Our target is a single-stranded DNA-binding protein from Acidobacteriaceae. The site spans several strands, their neighbouring loops and a short helical stretch, and against it we have a 65-residue minibinder.

Here is the target: MSLFRNTVKLRGFLGRDAEVPPMKRTDKDPYLVLTVCMDDGVWWRPANEWLSHGGWFRVICPGAGFCASLREMKQGDYVEIKGRLIIHHYAEVNLNQPVYEVHASRVRKLDIPPVGVIENYDG

And here is the starting binder: MKFSESQLRELTSLIRIAFSIVQDDPHVKVSPEAIRKVLEEIAAKGGRVTFAEIMELVKEELAKQ

Backbone model:
Amino acid sequence: MSLFRNTVKLRGFLGRDAEVPPMKRTDKDPYLVLTVCMDDGVWWRPANEWLSHGGWFRVICPGAGFCASLREMKQGDYVEIKGRLIIHHYAEVNLNQPVYEVHASRVRKLDIPPVGVIENYDG
Amino acid sequence: MKFSESQLRELTSLIRIAFSIVQDDPHVKVSPEAIRKVLEEIAAKGGRVTFAEIMELVKEELAKQ
């Protein structure tokens, strides 16, 4: 039984094609990067504007298995991610702020039905 | 054509994220008029669109501006 729990589940659309980083070094395990986008928000009545609770999430998919299975995923694809929220400091960059990444343990491409589920709607 | 309140909410979310993706900008502001124009085109198609089609409609709307 683990002392800690760090689990996230995301569902959204790819903002970019899957990115396989350049193979310049052989001392690192391969990984694939997904940019998962969502706009999970609400109307804020006092200001009459949309308040977005979403954003663009950087998702790291480690290992040759993910690289092989996900490299052809494209912008606009609908996906579900299970993973961990990781706070990362890139030591080679003088940043004052941590970088937040999701490190995926499971990635599923979802079939999304046409948005027009209103085909049974009376006009 | 009429959309239910829940359909409008979902379509608005999809249209807004499509504007963000097409412009490669997570902070893009989308006017209510731009959203309405895309909604009107979706309604003209009988309300049956995929997300890929929404992205194309957004590209067309941006080209008019």
């Amino acid at each position: 039984m683990s002392l800690f729990r760090n689990t996230v589940k995301l569902r959204g659309f790819l903002g970019r094609d899957a990115e396989v980083p350049p193979m310049k070094r052989t001392d690192k395990d391969p990984y694939l990067v997904l940019t998962v986008c969502m706009d999970d928000g609400v109307w804020w009545r006092p200001a009459n504007e949309w308040l977005s609770h979403g954003g663009w999430f950087r998702v790291i998919c480690p290992g040759a298995g993910f690289c092989a299975s996900l490299r052809e995923m494209k912008q606009g694809d609908y996906v579900e991610i299970k993973g961990r929220l990781i706070i990362h400091h890139y030591a080679e960059v003088n940043l004052n702020q941590p970088v937040y990444e999701v490190h995926a343990s499971r990635v599923r491409k979802l079939d999304i039905p046409p948005v027009g589920v209103i085909e049974n709607y009376d006009g | 054509m009429k959309f239910s309140e829940s359909q409008l909410r979902e379509l608005t979310s999809l249209i807004r994220i499509a504007f963000s993706i097409v412009q490669d900008d997570p902070h893009v502001k989308v006017s209510p008029e731009a959203i309405r124009k895309v909604l009107e085109e979706i309604a003209a198609k009988g309300g049956r669109v995929t997300f890929a089609e929404i992205m194309e409609l957004v590209k067309e709307e941006l080209a008019k501006q």

All the structures and binding outcomes we discuss come from computation, and none is measured.

At the outset, the binder's first helix lies across target Phe13, Cys37, Asp39 and Trp50. Its third helix meets target Gly76, and the preceding loop hydrogen-bonds to target Val115. Each trial starts from the running best.

## Trial 1

The Leu11Ile, Ile17Met and Phe51Leu variant is one to drop, with weaker predicted binding. Position 11 nearly lets go of target Val115, position 17 trades target Asp39 for Phe13, and the smaller Leu51 loses target Gly76. Looser packing may be the cause, but we cannot single out one replacement.

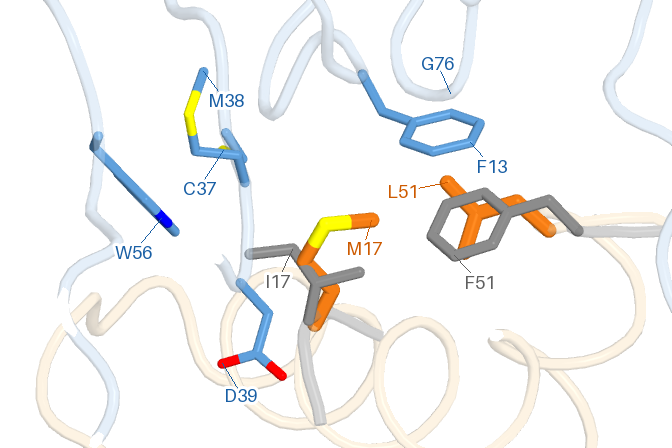
Ile17Met and Phe51Leu near target Phe13, Cys37 and Gly76, with old side chains gray, new ones orange and target residues blue. These views use one predicted model apiece and draw its polar contacts as dashes; the text goes by what most predictions agree on, which may be fewer bonds.

## Trial 2

It seems from the prediction that Phe3Met binds about as strongly as the running best. This loop phenylalanine only grazes target Ile118, and methionine finds no lasting partner, so little appears to be at stake. We keep phenylalanine.

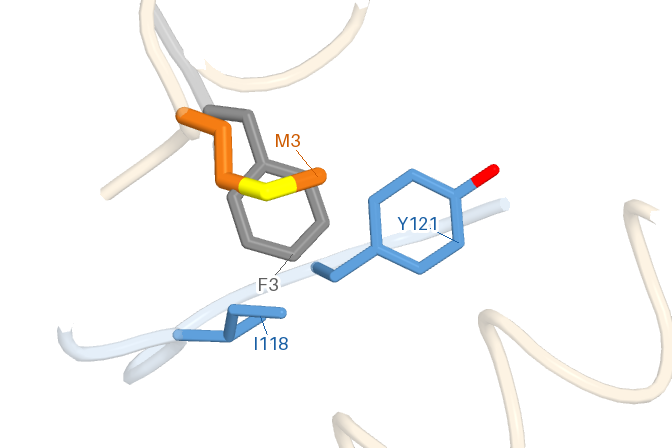
Phe3Met beside target Ile118 and Tyr121.

## Trial 3

Where Leu11Met, Ile17Lys and Ser20Trp are made, predicted affinity falls sharply. The binder cannot be placed reliably, so we have only the old contacts to go on. Lysine may bury a charge against target Cys37 and Met38, or tryptophan may crowd target Trp56.

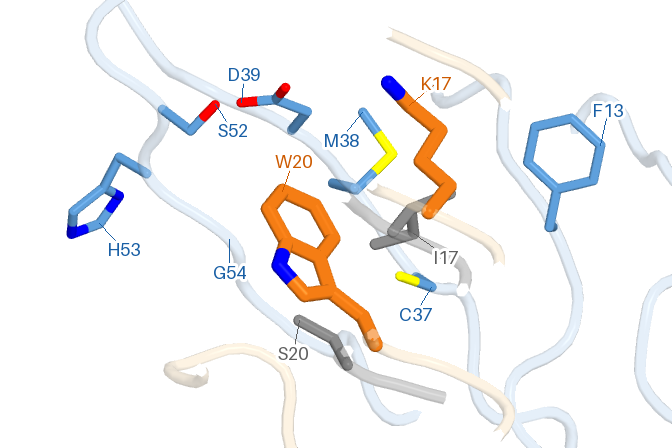
Ser20Trp and Ile17Lys with target Cys37, Met38 and Asp39.

## Trial 4

The Lys2Val, Val49Tyr and Met55Pro form is predicted to perform far worse than the running best, and no dependable complex emerges. In the running best, Val49 bonds to the backbone of target Val115 and Met55 rests on target Gly76. Proline could disrupt the third helix, although its effect is not isolated here.

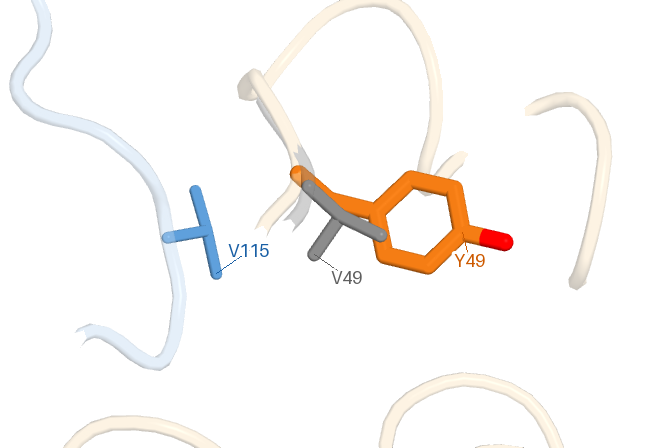
Val49Tyr beside target Val115.

## Trial 5

With Arg9Lys, the binder likely ranks alongside the running best. Either long, positive side chain reaches from the first helix to lie against target Trp50, which may explain the tie. Arginine stays.

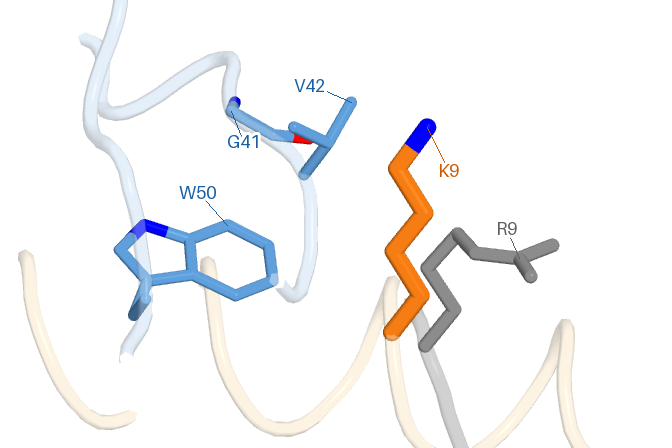
Arg9Lys near target Gly41, Val42 and Trp50.

## Trial 6

We drop the Phe3Tyr, Arg16Leu and Ser20Leu variant, which is predicted to bind worse. Leu16, on the first helix, still touches target Asp39 but cannot form arginine's salt bridge. Positions 3 and 20 make only faint contact before and after, so the lost charge is our main suspect.

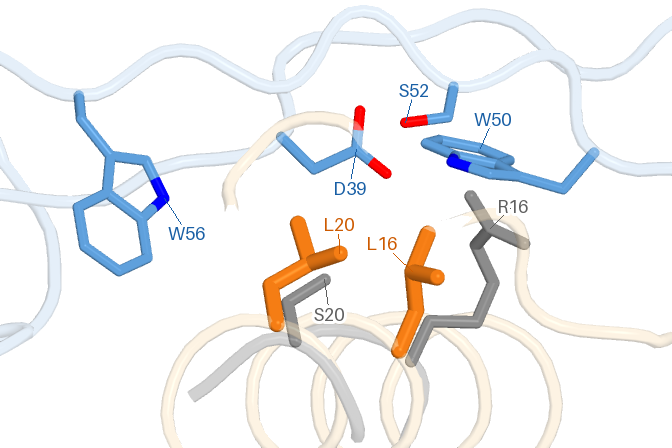
Arg16Leu and Ser20Leu with target Asp39, Trp50 and Trp56.

## Trial 7

It seems that Thr12Met, Arg16Leu and Ile54Val together bind less strongly than the running best in the model. Met12 gains contact with target Trp50, Val54 loses a faint touch on target Val115, and position 16 again gives up its salt bridge. That repeated loss suggests the bridge matters, though Arg16Leu has company both times.

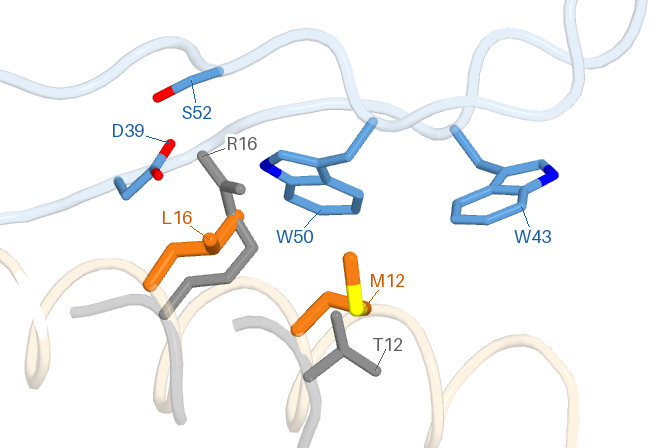
Arg16Leu and Thr12Met with target Asp39, Trp43 and Trp50.

## Trial 8

Where Ser4Thr is made, computed affinity is preserved. Neither side chain engages the target steadily from this loop, so the extra methyl group presumably has nothing to do. We keep serine.

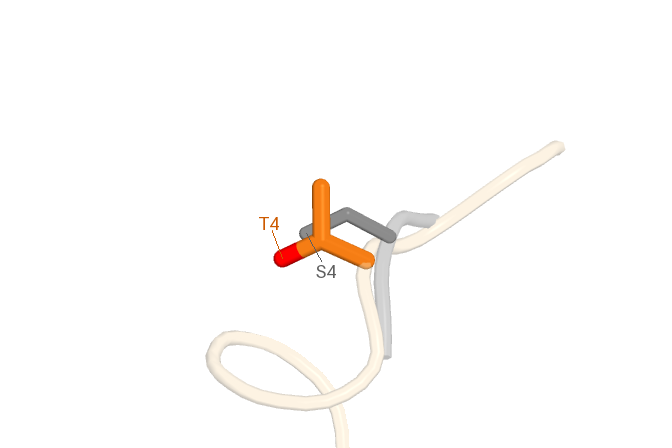
Ser4Thr, with no target residue near enough to draw.

## Trial 9

The Met1Tyr form is predicted to perform on a par with the running best. The binder's first residue shifts from target Ile118 to target Val117, apparently an even exchange of hydrophobic partners. Methionine stays.

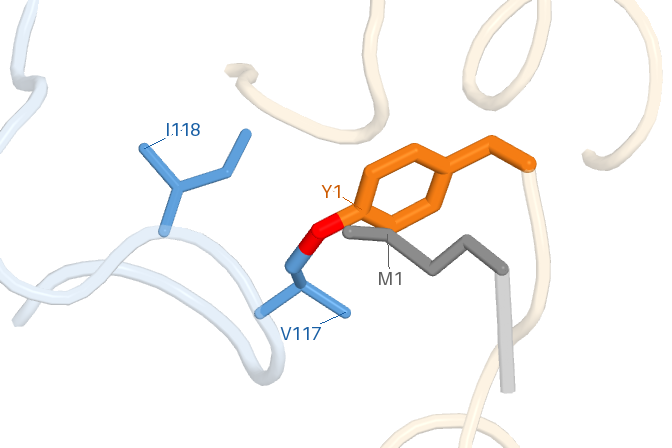
Met1Tyr beside target Val117 and Ile118.

## Trial 10

With Ile17Ala, Lys37Ala and Glu56Arg, the binder likely ranks below the running best. Ile17 nestles against target Cys37, Met38 and Asp39, a patch that alanine hardly reaches. Binder positions 37 and 56, on the second and third helices, have no stable target contact, so lost packing at 17 is the simplest reading.

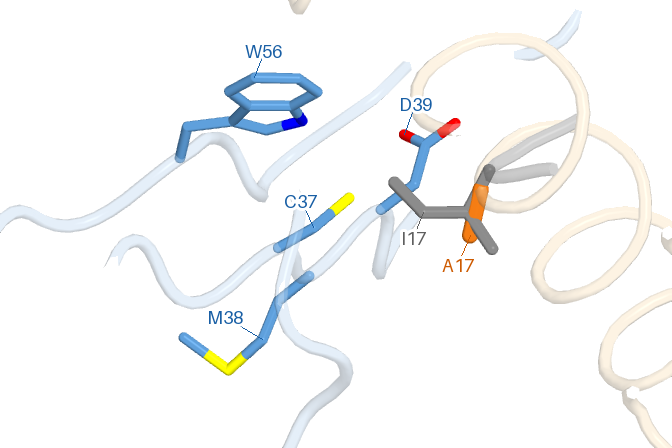
Ile17Ala facing target Cys37, Met38 and Asp39.

## Trial 11

The Val49Leu variant brings no predicted gain and no loss. This loop residue keeps its hydrogen bond to target Val115. The bond joins two backbones, which probably explains why a similar side chain is tolerated. We still hold the starting design.

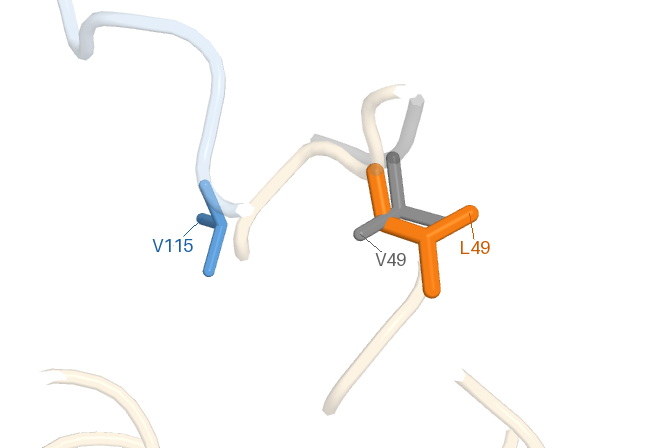
Val49Leu beside target Val115.

## Trial 12

It seems from the model that Ser13Phe binds less strongly than the running best. Serine, on the first helix, just brushes target Asp39 and Trp50, while phenylalanine settles against that tryptophan. The added contact does not explain the decline, though a nonpolar ring may be a poor neighbour for the aspartate.

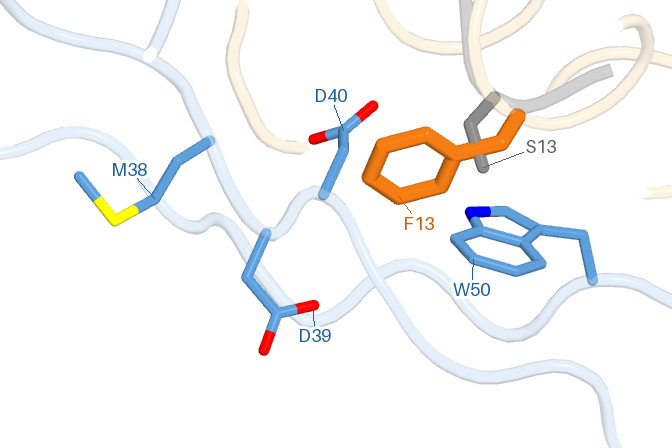
Ser13Phe near target Asp39 and Trp50.

## Trial 13

Where Ile17Thr is made, predicted affinity climbs, and we have a new running best. Threonine gives up packing against target Met38 and Asp39, keeps target Cys37, and hydrogen-bonds to the backbone of that aspartate. Binder Ser13 now bonds to the same backbone, and binder Ser20 to target Trp56. Threonine is branched like isoleucine but carries a hydroxyl, so it plausibly suits a spot offering both nonpolar surface and a backbone partner.

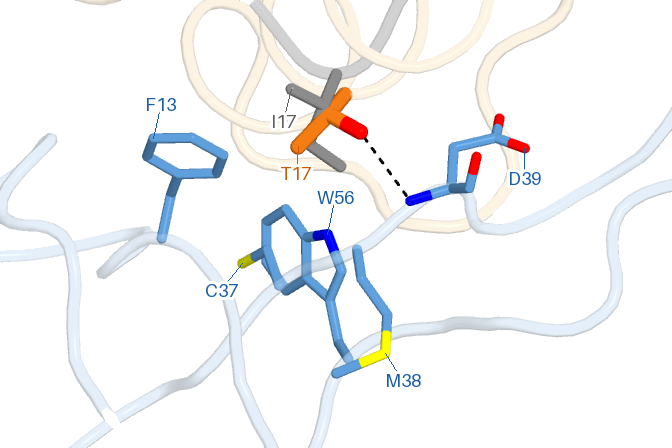
Ile17Thr facing target Cys37, Met38 and Asp39.

## Trial 14

The Gln7Phe, Leu14Phe and Ile21Val form is predicted to perform far worse than the running best. Position 7 remains marginal, Val21 keeps isoleucine's partners, and Phe14 holds target Phe13 while exchanging target Val115 for Pro114. The ring may fit poorly, but these modest shifts do not account for so large a fall.

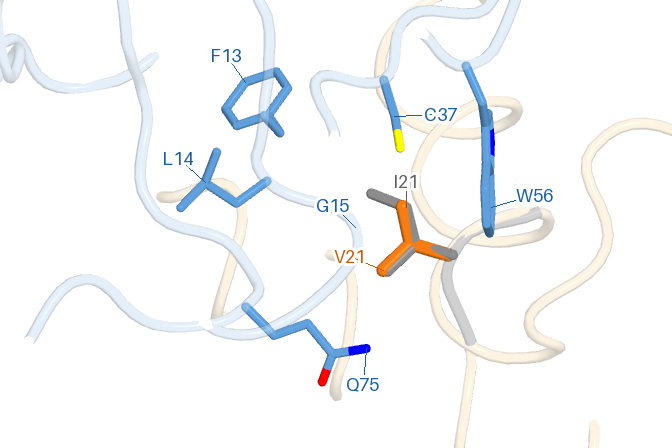
Ile21Val near target Gly15, Cys37 and Gln75.

## Trial 15

With Glu10Ile, Ser13Arg and Ser20Arg, the binder likely ranks above the running best, and we carry all three forward. Ile10 reaches target Ile118, where glutamate has no steady partner. Arg13 keeps the backbone bond to target Asp39 and the contact with target Trp50, and adds a salt bridge to the aspartate. Arg20 leaves target Trp56, bridges to the same aspartate and hydrogen-bonds to target Ser52.

Meanwhile binder Arg9 and Arg16 move from target Trp50 to target Trp43 and Ser52, respectively. The gain could come from charge pairing, new hydrophobic packing, or both.

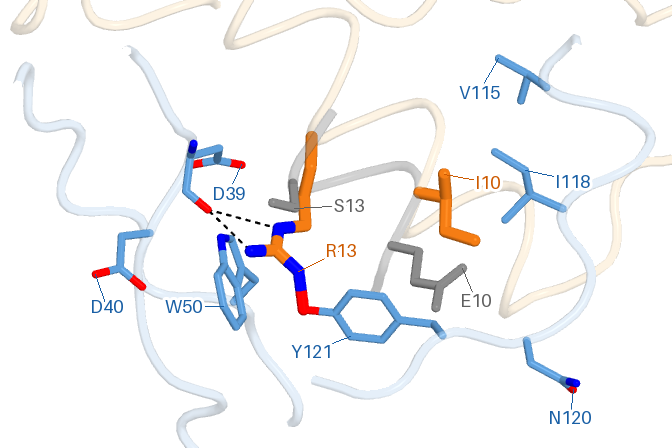
Ser13Arg and Glu10Ile with target Asp39, Trp50 and Ile118.

## Trial 16

The Arg13Glu, Arg20Asn and Pro26Tyr variant is one to drop, with far weaker predicted binding and no trustworthy placement. It removes two arginines that pair with target Asp39 and puts a like charge nearby, which probably repels. It also alters the loop residue resting on target Trp56, so the blame may be shared.

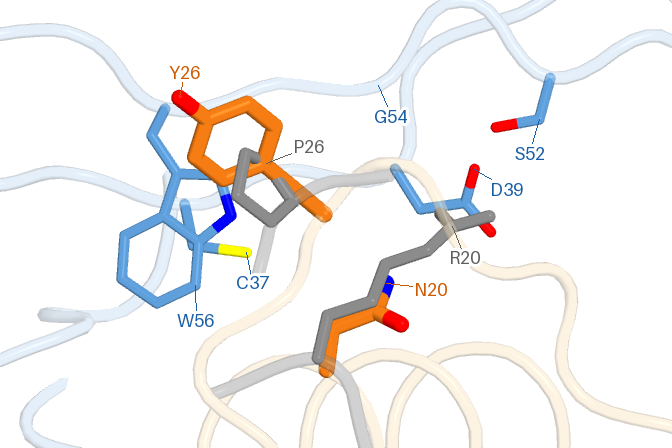
Arg20Asn and Pro26Tyr with target Asp39, Ser52 and Trp56.

## Trial 17

It seems that Arg48Gln, as modelled, binds about as strongly as the running best. The loop arginine leans on target Pro114, whereas glutamine only skims target Pro114 and Val117. That contact appears dispensable, but with nothing gained we keep arginine.

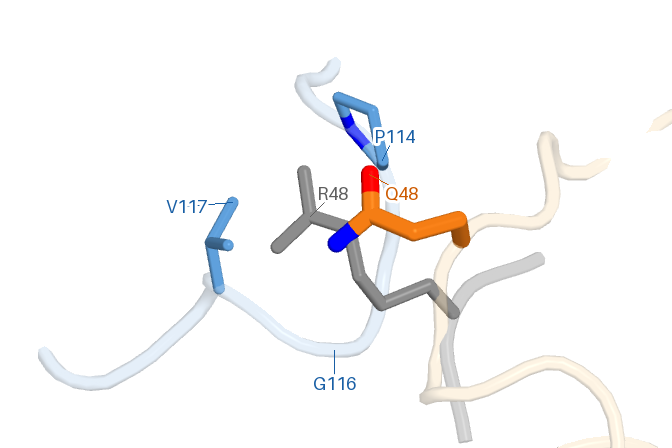
Arg48Gln near target Pro114, Gly116 and Val117.

## What this target wants

Our overall best comes from trial 15. It carries Glu10Ile, Ser13Arg, Ile17Thr and Ser20Arg, and is predicted to bind far better than the start, in a confidently modelled complex.

Here is its sequence: MKFSESQLRILTRLIRTAFRIVQDDPHVKVSPEAIRKVLEEIAAKGGRVTFAEIMELVKEELAKQ

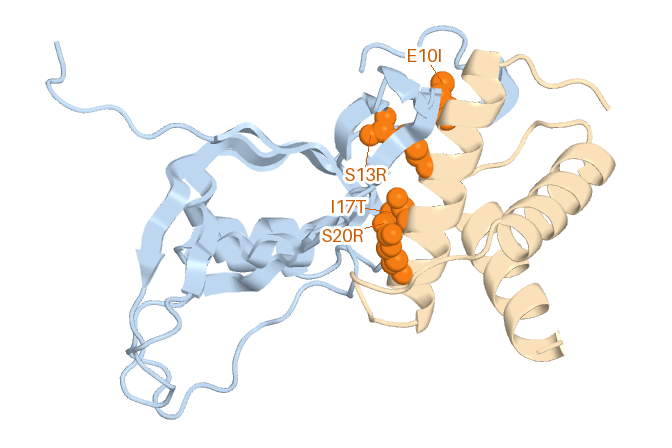
The whole final complex, with the target pale blue, the binder pale orange and side chains that differ from the start as orange spheres.

The predictions favor a first helix that surrounds target Asp39 with arginines at binder positions 13, 16 and 20. At 17 they favor threonine, the one replacement that helps on its own, although its contacts are not prominent in the final complex.

Around that polar centre, the favored design has aliphatic side chains: Ile10 on target Ile118, Leu11 and Leu14 on target Val115, and Ile21 on target Gly15, Cys37 and Gln75. Binder Phe51 covers target Phe13 and Gly76, binder Pro26 meets target Trp56, and valine or leucine at 49 supplies a backbone bond. Binder positions 1, 3, 4, 9 and 48 tolerate the replacements tried.

The predictions disfavor phenylalanine at binder position 13. Less certainly, because these replacements come in groups, they also argue against removing the arginines that face target Asp39 or placing an acid among them, and against alanine, methionine or lysine at 17, a bulky ring at 14, or proline within the third helix.